The target is a DUF718 domain-containing protein from Pseudomonadota.

Target sequence: MAKFMNVVRTTVKADCHDEFLEHHSKLSKYDGLLSQFLIQTGDYSYCFVAIWESESDLIKARPLMIEFLNAVRHMMEEISPELGVTDPVSGPVIFEQ

Starting minibinder: MTLAELFEDVRNAMQFSGIEAVLEAFERFERRLATEEMTPEVRETAGKAIRLKAVFRRQYGLN

Modelled complex:
Amino acid sequence: MAKFMNVVRTTVKADCHDEFLEHHSKLSKYDGLLSQFLIQTGDYSYCFVAIWESESDLIKARPLMIEFLNAVRHMMEEISPELGVTDPVSGPVIFEQ
Amino acid sequence: MTLAELFEDVRNAMQFSGIEAVLEAFERFERRLATEEMTPEVRETAGKAIRLKAVFRRQYGLN
């Protein structure tokens, strides 16, 4: 089974920036989670990257990750009505070195 | 599940699942939408789903 990566872009409200970073300093470990990163791409712009042993491991963690996301939705800027506050993309890892 | 809940399930699938799960979530949403009376709320949600599907297709290079 291929490893799986989920990638999420977001922009944080300026007055919630410290709270957002504090929340992410407490990221949970999940079964099958290999690595997770928070990349800063602008003053208030971030990209979350998680690498999983398999897609099924991510699916098993999904309820807890939804709870984690819901706790921080109020800290993030809306991107569009259809996306809400996150711009996600996920997929299998097809090449790794 | 309500139509709004099924729409949120599409967003969650895009966040936490691969293409197959996203397509299945869209199918469930669209099946339920076909049985709904077209109120203003339903029309708004359907519009969001159309735009979200376009985003999804662009991200993955789908037609």
């Amino acid at each position: 089974m291929a490893k799986f990566m989920n990638v999420v872009r977001t922009t944080v409200k300026a007055d919630c920036h410290d709270e957002f970073l504090e929340h992410h300093s407490k990221l949970s470990k999940y079964d099958g989670l290999l690595s997770q990163f928070l990349i800063q791409t602008g003053d208030y712009s971030y990209c979350f990257v998680a690498i999983w042993e398999s897609e099924s491991d991510l699916i098993k963690a999904r309820p807890l990750m939804i709870e984690f996301l819901n706790a921080v939705r109020h800290m993030m800027e809306e991107i569009s009505p259809e996306l809400g506050v996150t711009d996600p993309v996920s997929g299998p890892v097809i090449f790794e070195q | 599940m309500t139509l709004a809940e099924l729409f949120e399930d599409v967003r969650n699938a895009m966040q936490f699942s691969g293409i197959e799960a996203v397509l299945e979530a869209f199918e469930r949403f669209e099946r339920r939408l076909a049985t709904e009376e077209m109120t203003p709320e339903v029309r708004e949600t359907a519009g969001k789903a159309i735009r979200l599907k376009a985003v999804f297709r662009r991200q993955y290079g789908l037609n």

Every structure and outcome here is a computed prediction, not an experimental measurement.

## Mutant 1

Q: In the binder, does changing Asn12 to Tyr and Met14 to Arg help or hurt?

A: It helps predicted binding, and this mutant becomes the incumbent, the design that further substitutions build on. In helix 1, Tyr12 keeps Asn12's contact with target Ile66 and also reaches Leu69. Where Met14 only grazed the target, Arg14 forms a salt bridge with Asp87 and a hydrogen bond to the Pro88 backbone. Either the broader hydrophobic contact or the charge pairing could be responsible.

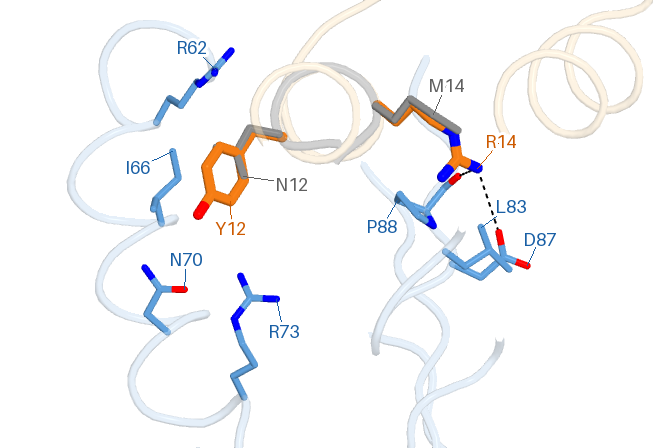
Asn12 to Tyr and Met14 to Arg, with old side chains gray, new ones orange, and target residues including Ile66, Asp87 and Pro88 blue. Dashes in these pictures mark polar contacts in a single prediction; only those that persist from model to model count as bonds in the text.

## Mutant 2

Q: Take Phe16 to Trp with Lys48 to Arg: better binder, worse binder, or equivalent?

A: A worse binder, by prediction, so the incumbent stays. In the loop after helix 1, either ring lies against target Leu58, Arg62, Met65 and Ile66, and position 48 in helix 3 still meets target Pro81 and Glu82. Elsewhere, binder Tyr12 trades Ile66 for other partners, while Arg11 and Gln59 lose hydrogen bonds. The bulkier indole may shift the binder.

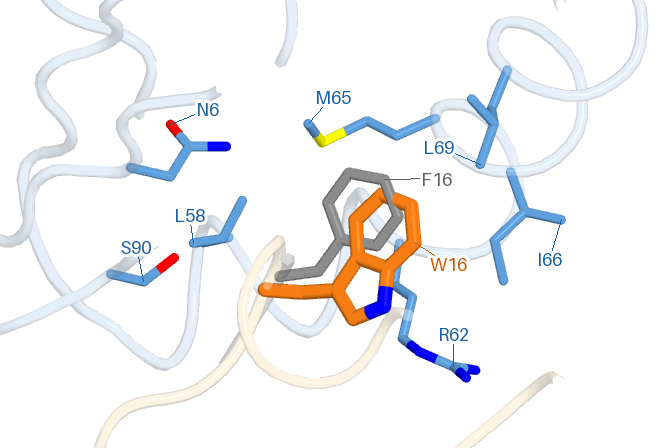
Phe16 to Trp, with target Leu58, Arg62, Met65 and Ile66.

## Mutant 3

Q: With Ala13 to Leu and Arg14 to Met, does the mutant bind more tightly than the incumbent?

A: No, far less tightly in the prediction, which cannot place it reliably. Methionine cannot supply Arg14's salt bridge to target Asp87. Yet the starting design docked with Met14, so suspicion also falls on Leu13, which adds bulk where alanine just brushed target Arg62.

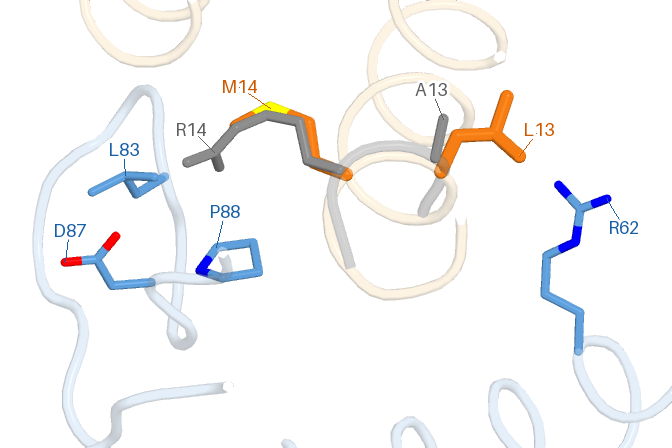
Ala13 to Leu and Arg14 to Met, with target Arg62, Asp87 and Pro88.

## Mutant 4

Q: After Phe16 to Leu and Leu52 to Phe, does binding go down?

A: Yes, predicted binding falls steeply, and no dependable complex emerges. Leucine may underfill the target patch around Leu58, Met65 and Ile66, or a ring at binder position 52 may crowd target Glu82.

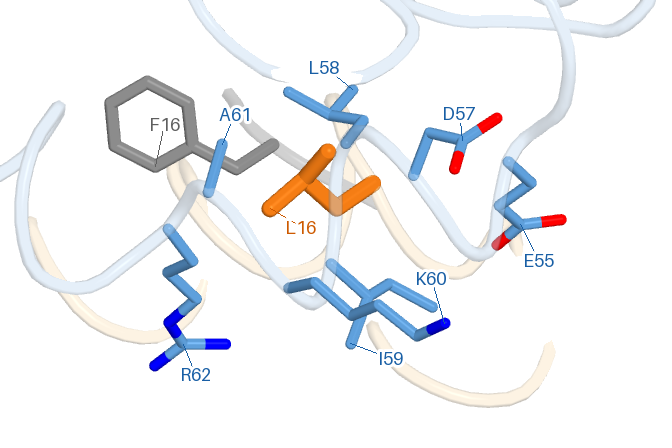
Phe16 to Leu, laid onto the earlier design's pose, with target Leu58, Ile59 and Arg62.

## Mutant 5

Q: Plainly, do Ser17 to Gly and Ala21 to Glu help or harm binding?

A: They help in the model, and both are carried forward. Ala21 in helix 2 had no lasting contact, whereas Glu21 rests against target Ile59 and pairs its negative charge with Arg62. Loop position 17 only skims the target before and after, though glycine may ease the turn.

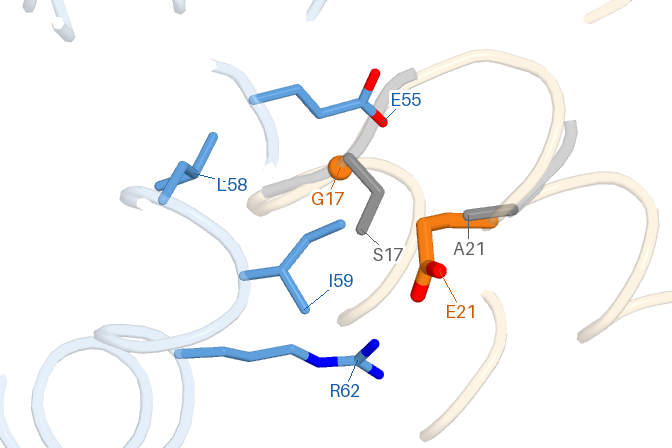
Ser17 to Gly and Ala21 to Glu, with target Glu55, Leu58, Ile59 and Arg62.

## Mutant 6

Q: Does changing Tyr12 to Arg and Gln15 to Ala help or hurt?

A: It hurts predicted binding badly, leaving the binder's placement uncertain. In the incumbent, Tyr12 touches target Ile66 and hydrogen-bonds to Asn70. Binder Gln15 lies against target Val8, Leu69 and Pro88 and hydrogen-bonds to Thr86. Replacing both side chains may leave helix 1 too little grip.

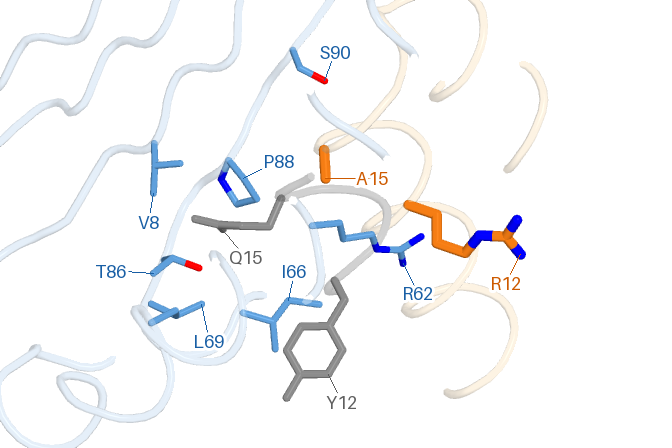
Tyr12 to Arg and Gln15 to Ala, with target Val8, Ile66, Leu69 and Thr86.

## Mutant 7

Q: Consider Asp9 to Glu with Arg14 to Met: better, worse, or equivalent?

A: A worse binder, as computed. Neither acid at position 9 holds a steady contact. Met14 gives up arginine's salt bridge to target Asp87 and its hydrogen bond to the Pro88 backbone, the likelier source of the loss.

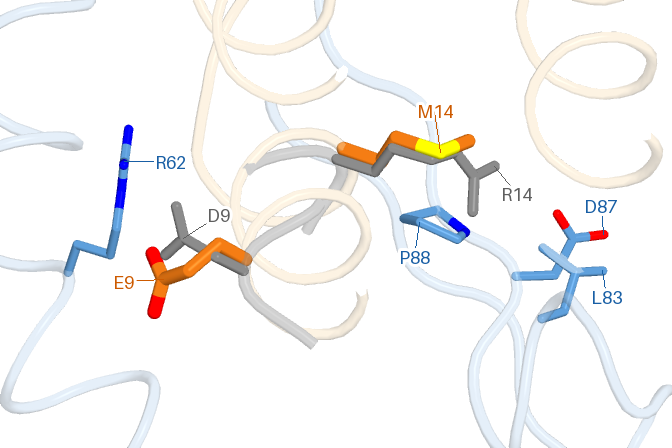
Asp9 to Glu and Arg14 to Met, with target Arg62, Asp87 and Pro88.

## Mutant 8

Q: Do Tyr12 to Ile and Gln15 to Tyr make the binder hold more tightly?

A: No, it is expected to hold far less tightly, and its position cannot be settled. Isoleucine lacks a hydroxyl to offer target Asn70, and tyrosine may be too large for glutamine's place beside target Val8, Leu69 and Pro88.

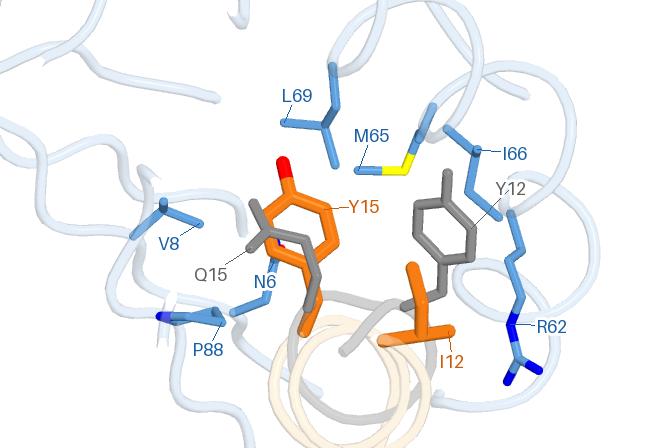
Tyr12 to Ile and Gln15 to Tyr, with target Val8, Ile66, Leu69 and Pro88.

## Mutant 9

Q: Does binding drop after Gln15 to Ala and Val55 to Ile?

A: No, predicted binding rises instead, giving a new incumbent. Ala15 sheds much of glutamine's contact but still touches target Pro88 and keeps its backbone hydrogen bond to Asn6. In helix 3, the longer Ile55 settles against target Leu83, which valine scarcely reached. Binder Arg11 also gains packing there, although Arg14 loses its salt bridge.

Ala15 also appeared in mutant 6, so Arg12 now looks the likelier problem there, unless Ile55 is offsetting a cost of alanine here.

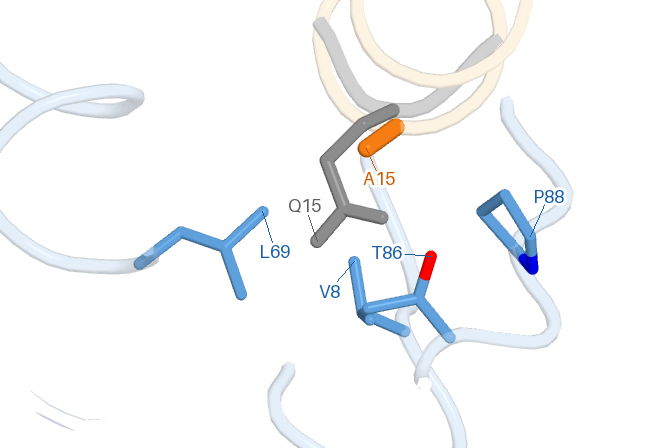
Gln15 to Ala, with target Val8, Leu69, Thr86 and Pro88.

## Mutant 10

Q: Do Phe7 to Asn and Ile55 to His help or hurt?

A: They hurt greatly in the prediction, which finds no trustworthy docking. The more polar histidine probably suits target Leu83 less well than isoleucine does. Phe7 in helix 1 hardly meets the target, but might support the binder's own fold.

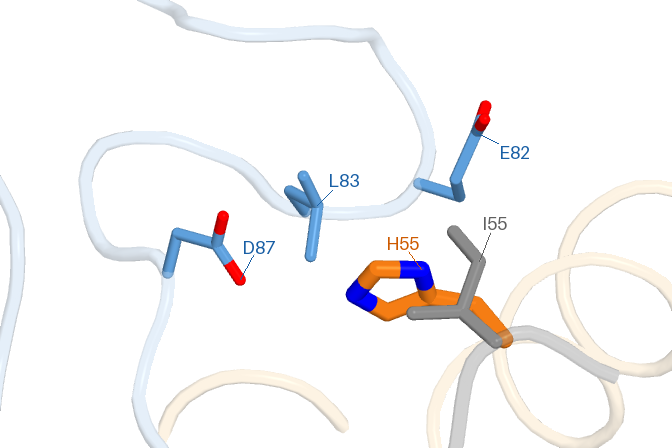
Ile55 to His, laid onto the earlier design's pose, with target Glu82, Leu83 and Asp87.

## Mutant 11

Q: Weigh Tyr12 to His with Arg14 to Met: better binder, worse, or the same?

A: Worse, according to the model. His12 retains target Ile66 but loses tyrosine's contact with Leu69 and hydrogen bond to Asn70, plausibly through shorter reach. Met14 still touches target Pro88, but its side chain cannot donate a hydrogen bond to that backbone.

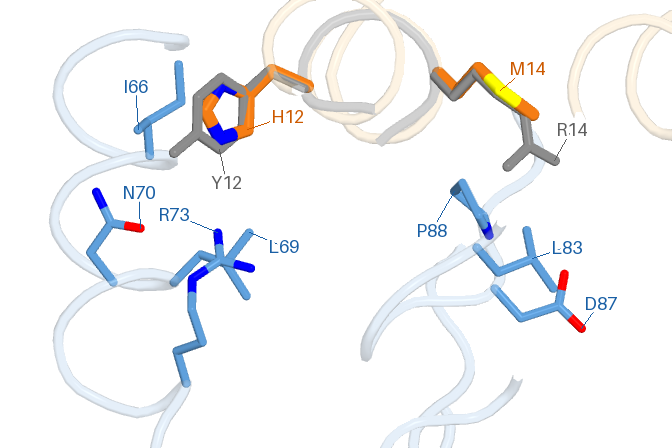
Tyr12 to His and Arg14 to Met, with target Ile66, Leu69, Asn70 and Pro88.

## Mutant 12

Q: With Val22 to Ala and Leu23 to Glu, is binding tighter than the incumbent's?

A: Yes, it is predicted to be tighter, and both substitutions are kept. Neither helix 2 position steadily touches the target, before or after. Binder Phe16 gains a backbone hydrogen bond to target Arg62, while Gly17 loses its own to target Ser90. These contacts do not explain the gain.

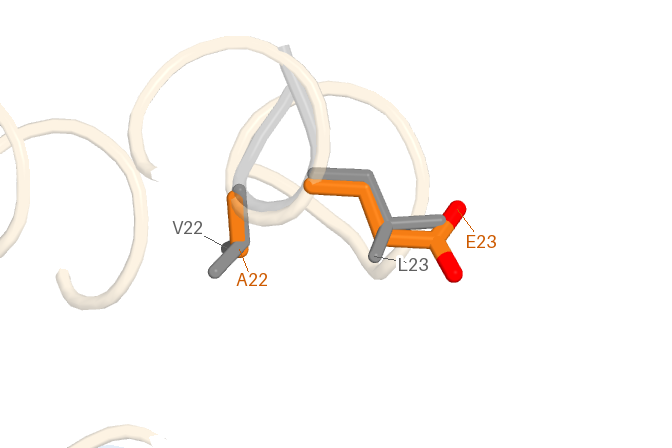
Val22 to Ala and Leu23 to Glu, with no target residue near enough to draw.

## Mutant 13

Q: Put simply, do Arg51 to Asn and Leu52 to Tyr help or harm?

A: They harm modelled binding severely. In helix 3, neutral Asn51 still touches target Glu82 but forfeits the salt bridge. Tyr52 keeps leucine's partners, target Glu82 and Leu83. Further off, binder Ala15 and Gln59 lose contacts with target Pro88, suggesting that the lost charge or added bulk unsettles the wider interface.

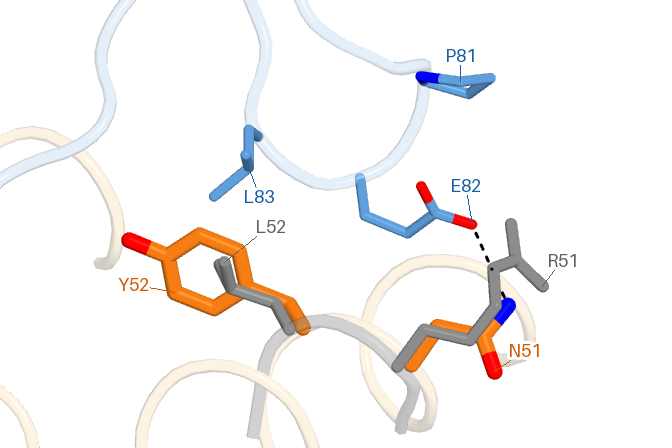
Arg51 to Asn and Leu52 to Tyr, with target Pro81, Glu82 and Leu83.

## Mutant 14

Q: After Arg11 to Ile and Phe16 to Ala, does binding weaken?

A: Yes, it is predicted to weaken sharply. Arg11 in helix 1 hydrogen-bonds to the target backbone at Pro81, Glu82 and Leu83, which isoleucine's side chain cannot do. Ala16 still meets target Arg62 and Met65 but no longer reaches hydrophobic Leu58, Ile66 and Leu69. Binder Glu21 also loses its salt bridge. Either substitution could be costly.

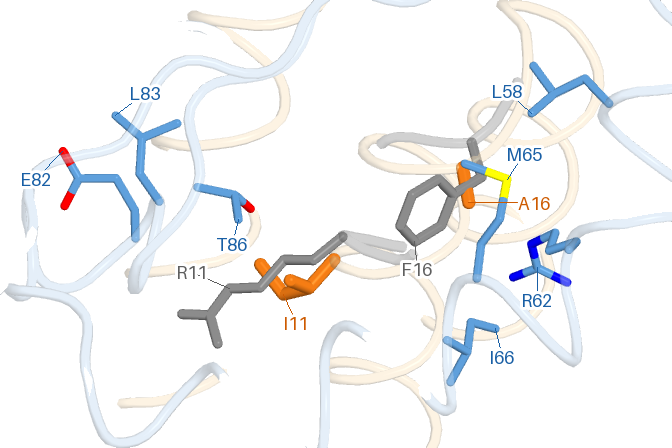
Arg11 to Ile and Phe16 to Ala, with target Leu58, Met65, Ile66, Glu82 and Leu83.

## Mutant 15

Q: Does changing Phe7 to Trp and Gln59 to Met help or hurt?

A: It hurts computed binding heavily, with no reliable arrangement to inspect. Gln59 in helix 3 hydrogen-bonds to target Asp87 and the Pro88 backbone, and methionine lacks the amide for that job. The larger Trp7 may also disturb the fit.

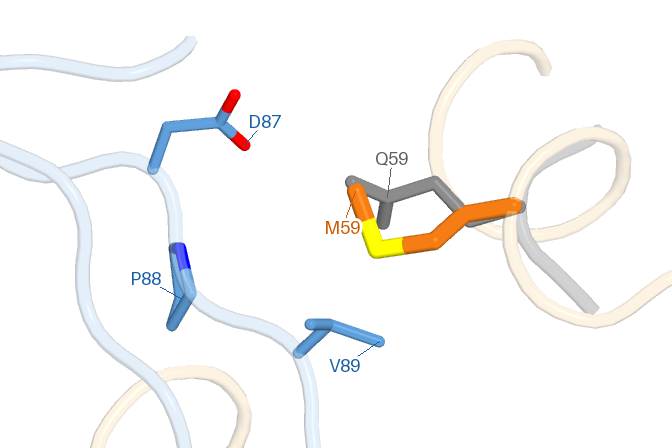
Gln59 to Met, with target Asp87, Pro88 and Val89.

## Mutant 16

Q: Evaluate Tyr12 to Asp with Gln59 to Lys: better, worse, or equivalent?

A: A far worse binder in the prediction, despite new salt bridges from Asp12 to target Arg73 and from Lys59 to target Asp87. Position 12 loses target Leu69 and Asn70, position 59 loses target Pro88 and Val89, and binder Ile55 comes off Leu83. Charge pairs, which compete with water, apparently cannot repay the lost packing and hydrogen bonds.

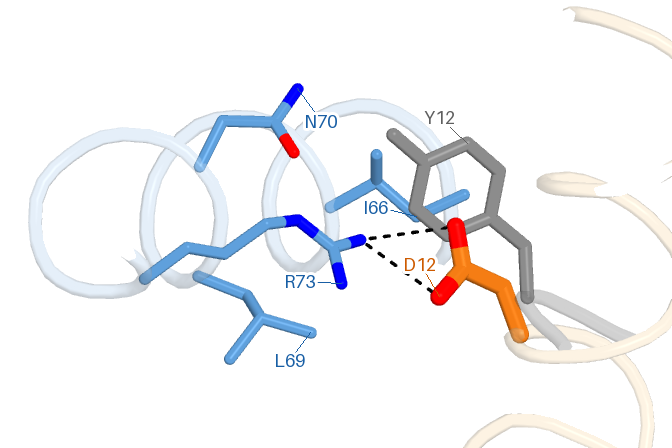
Tyr12 to Asp, with target Ile66, Leu69, Asn70 and Arg73.

## What the target wants

The best design is mutant 12, which also carries the substitutions of mutants 1, 5 and 9. It is predicted to bind far better than the starting design.

Final sequence: MTLAELFEDVRYARAFGGIEEAEEAFERFERRLATEEMTPEVRETAGKAIRLKAIFRRQYGLN

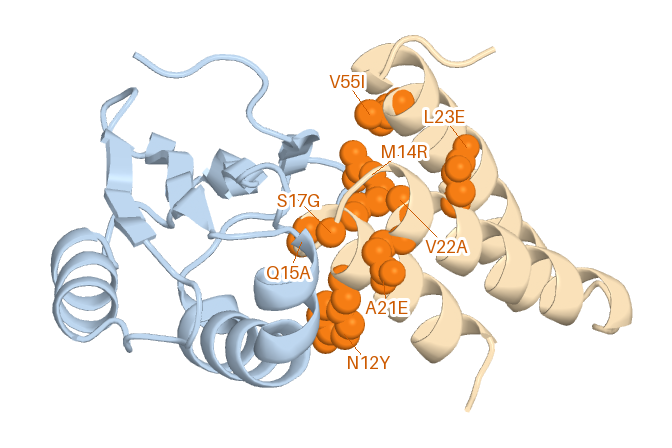
The whole final complex, with the target pale blue, the binder pale orange, and side chains that differ from the start as orange spheres.

Because substitutions came in pairs, each position's preference is an inference. Against the target's hydrophobic helical surface, the predictions favor aromatic rings of a particular size: Phe16 over Leu58, Met65 and Ile66, and Tyr12 over Ile66 and Leu69, with a hydrogen bond to Asn70. Nearby, an acidic binder Glu21 complements target Arg62.

Along the target stretch from Pro81 to Ser90, they favor side chains that donate hydrogen bonds to its backbone, namely binder Arg11, Arg14 and Gln59. They also favor a positive Arg51 beside target Glu82, and aliphatic Leu52 and Ile55 against target Leu83. A small alanine suffices at binder position 15, at least alongside Ile55.

The predictions argue against resizing Phe16, replacing Tyr12, returning to Met14, or putting bulky side chains at binder positions 13, 15 and 52. They also discourage trading established packing and hydrogen bonds for new salt bridges.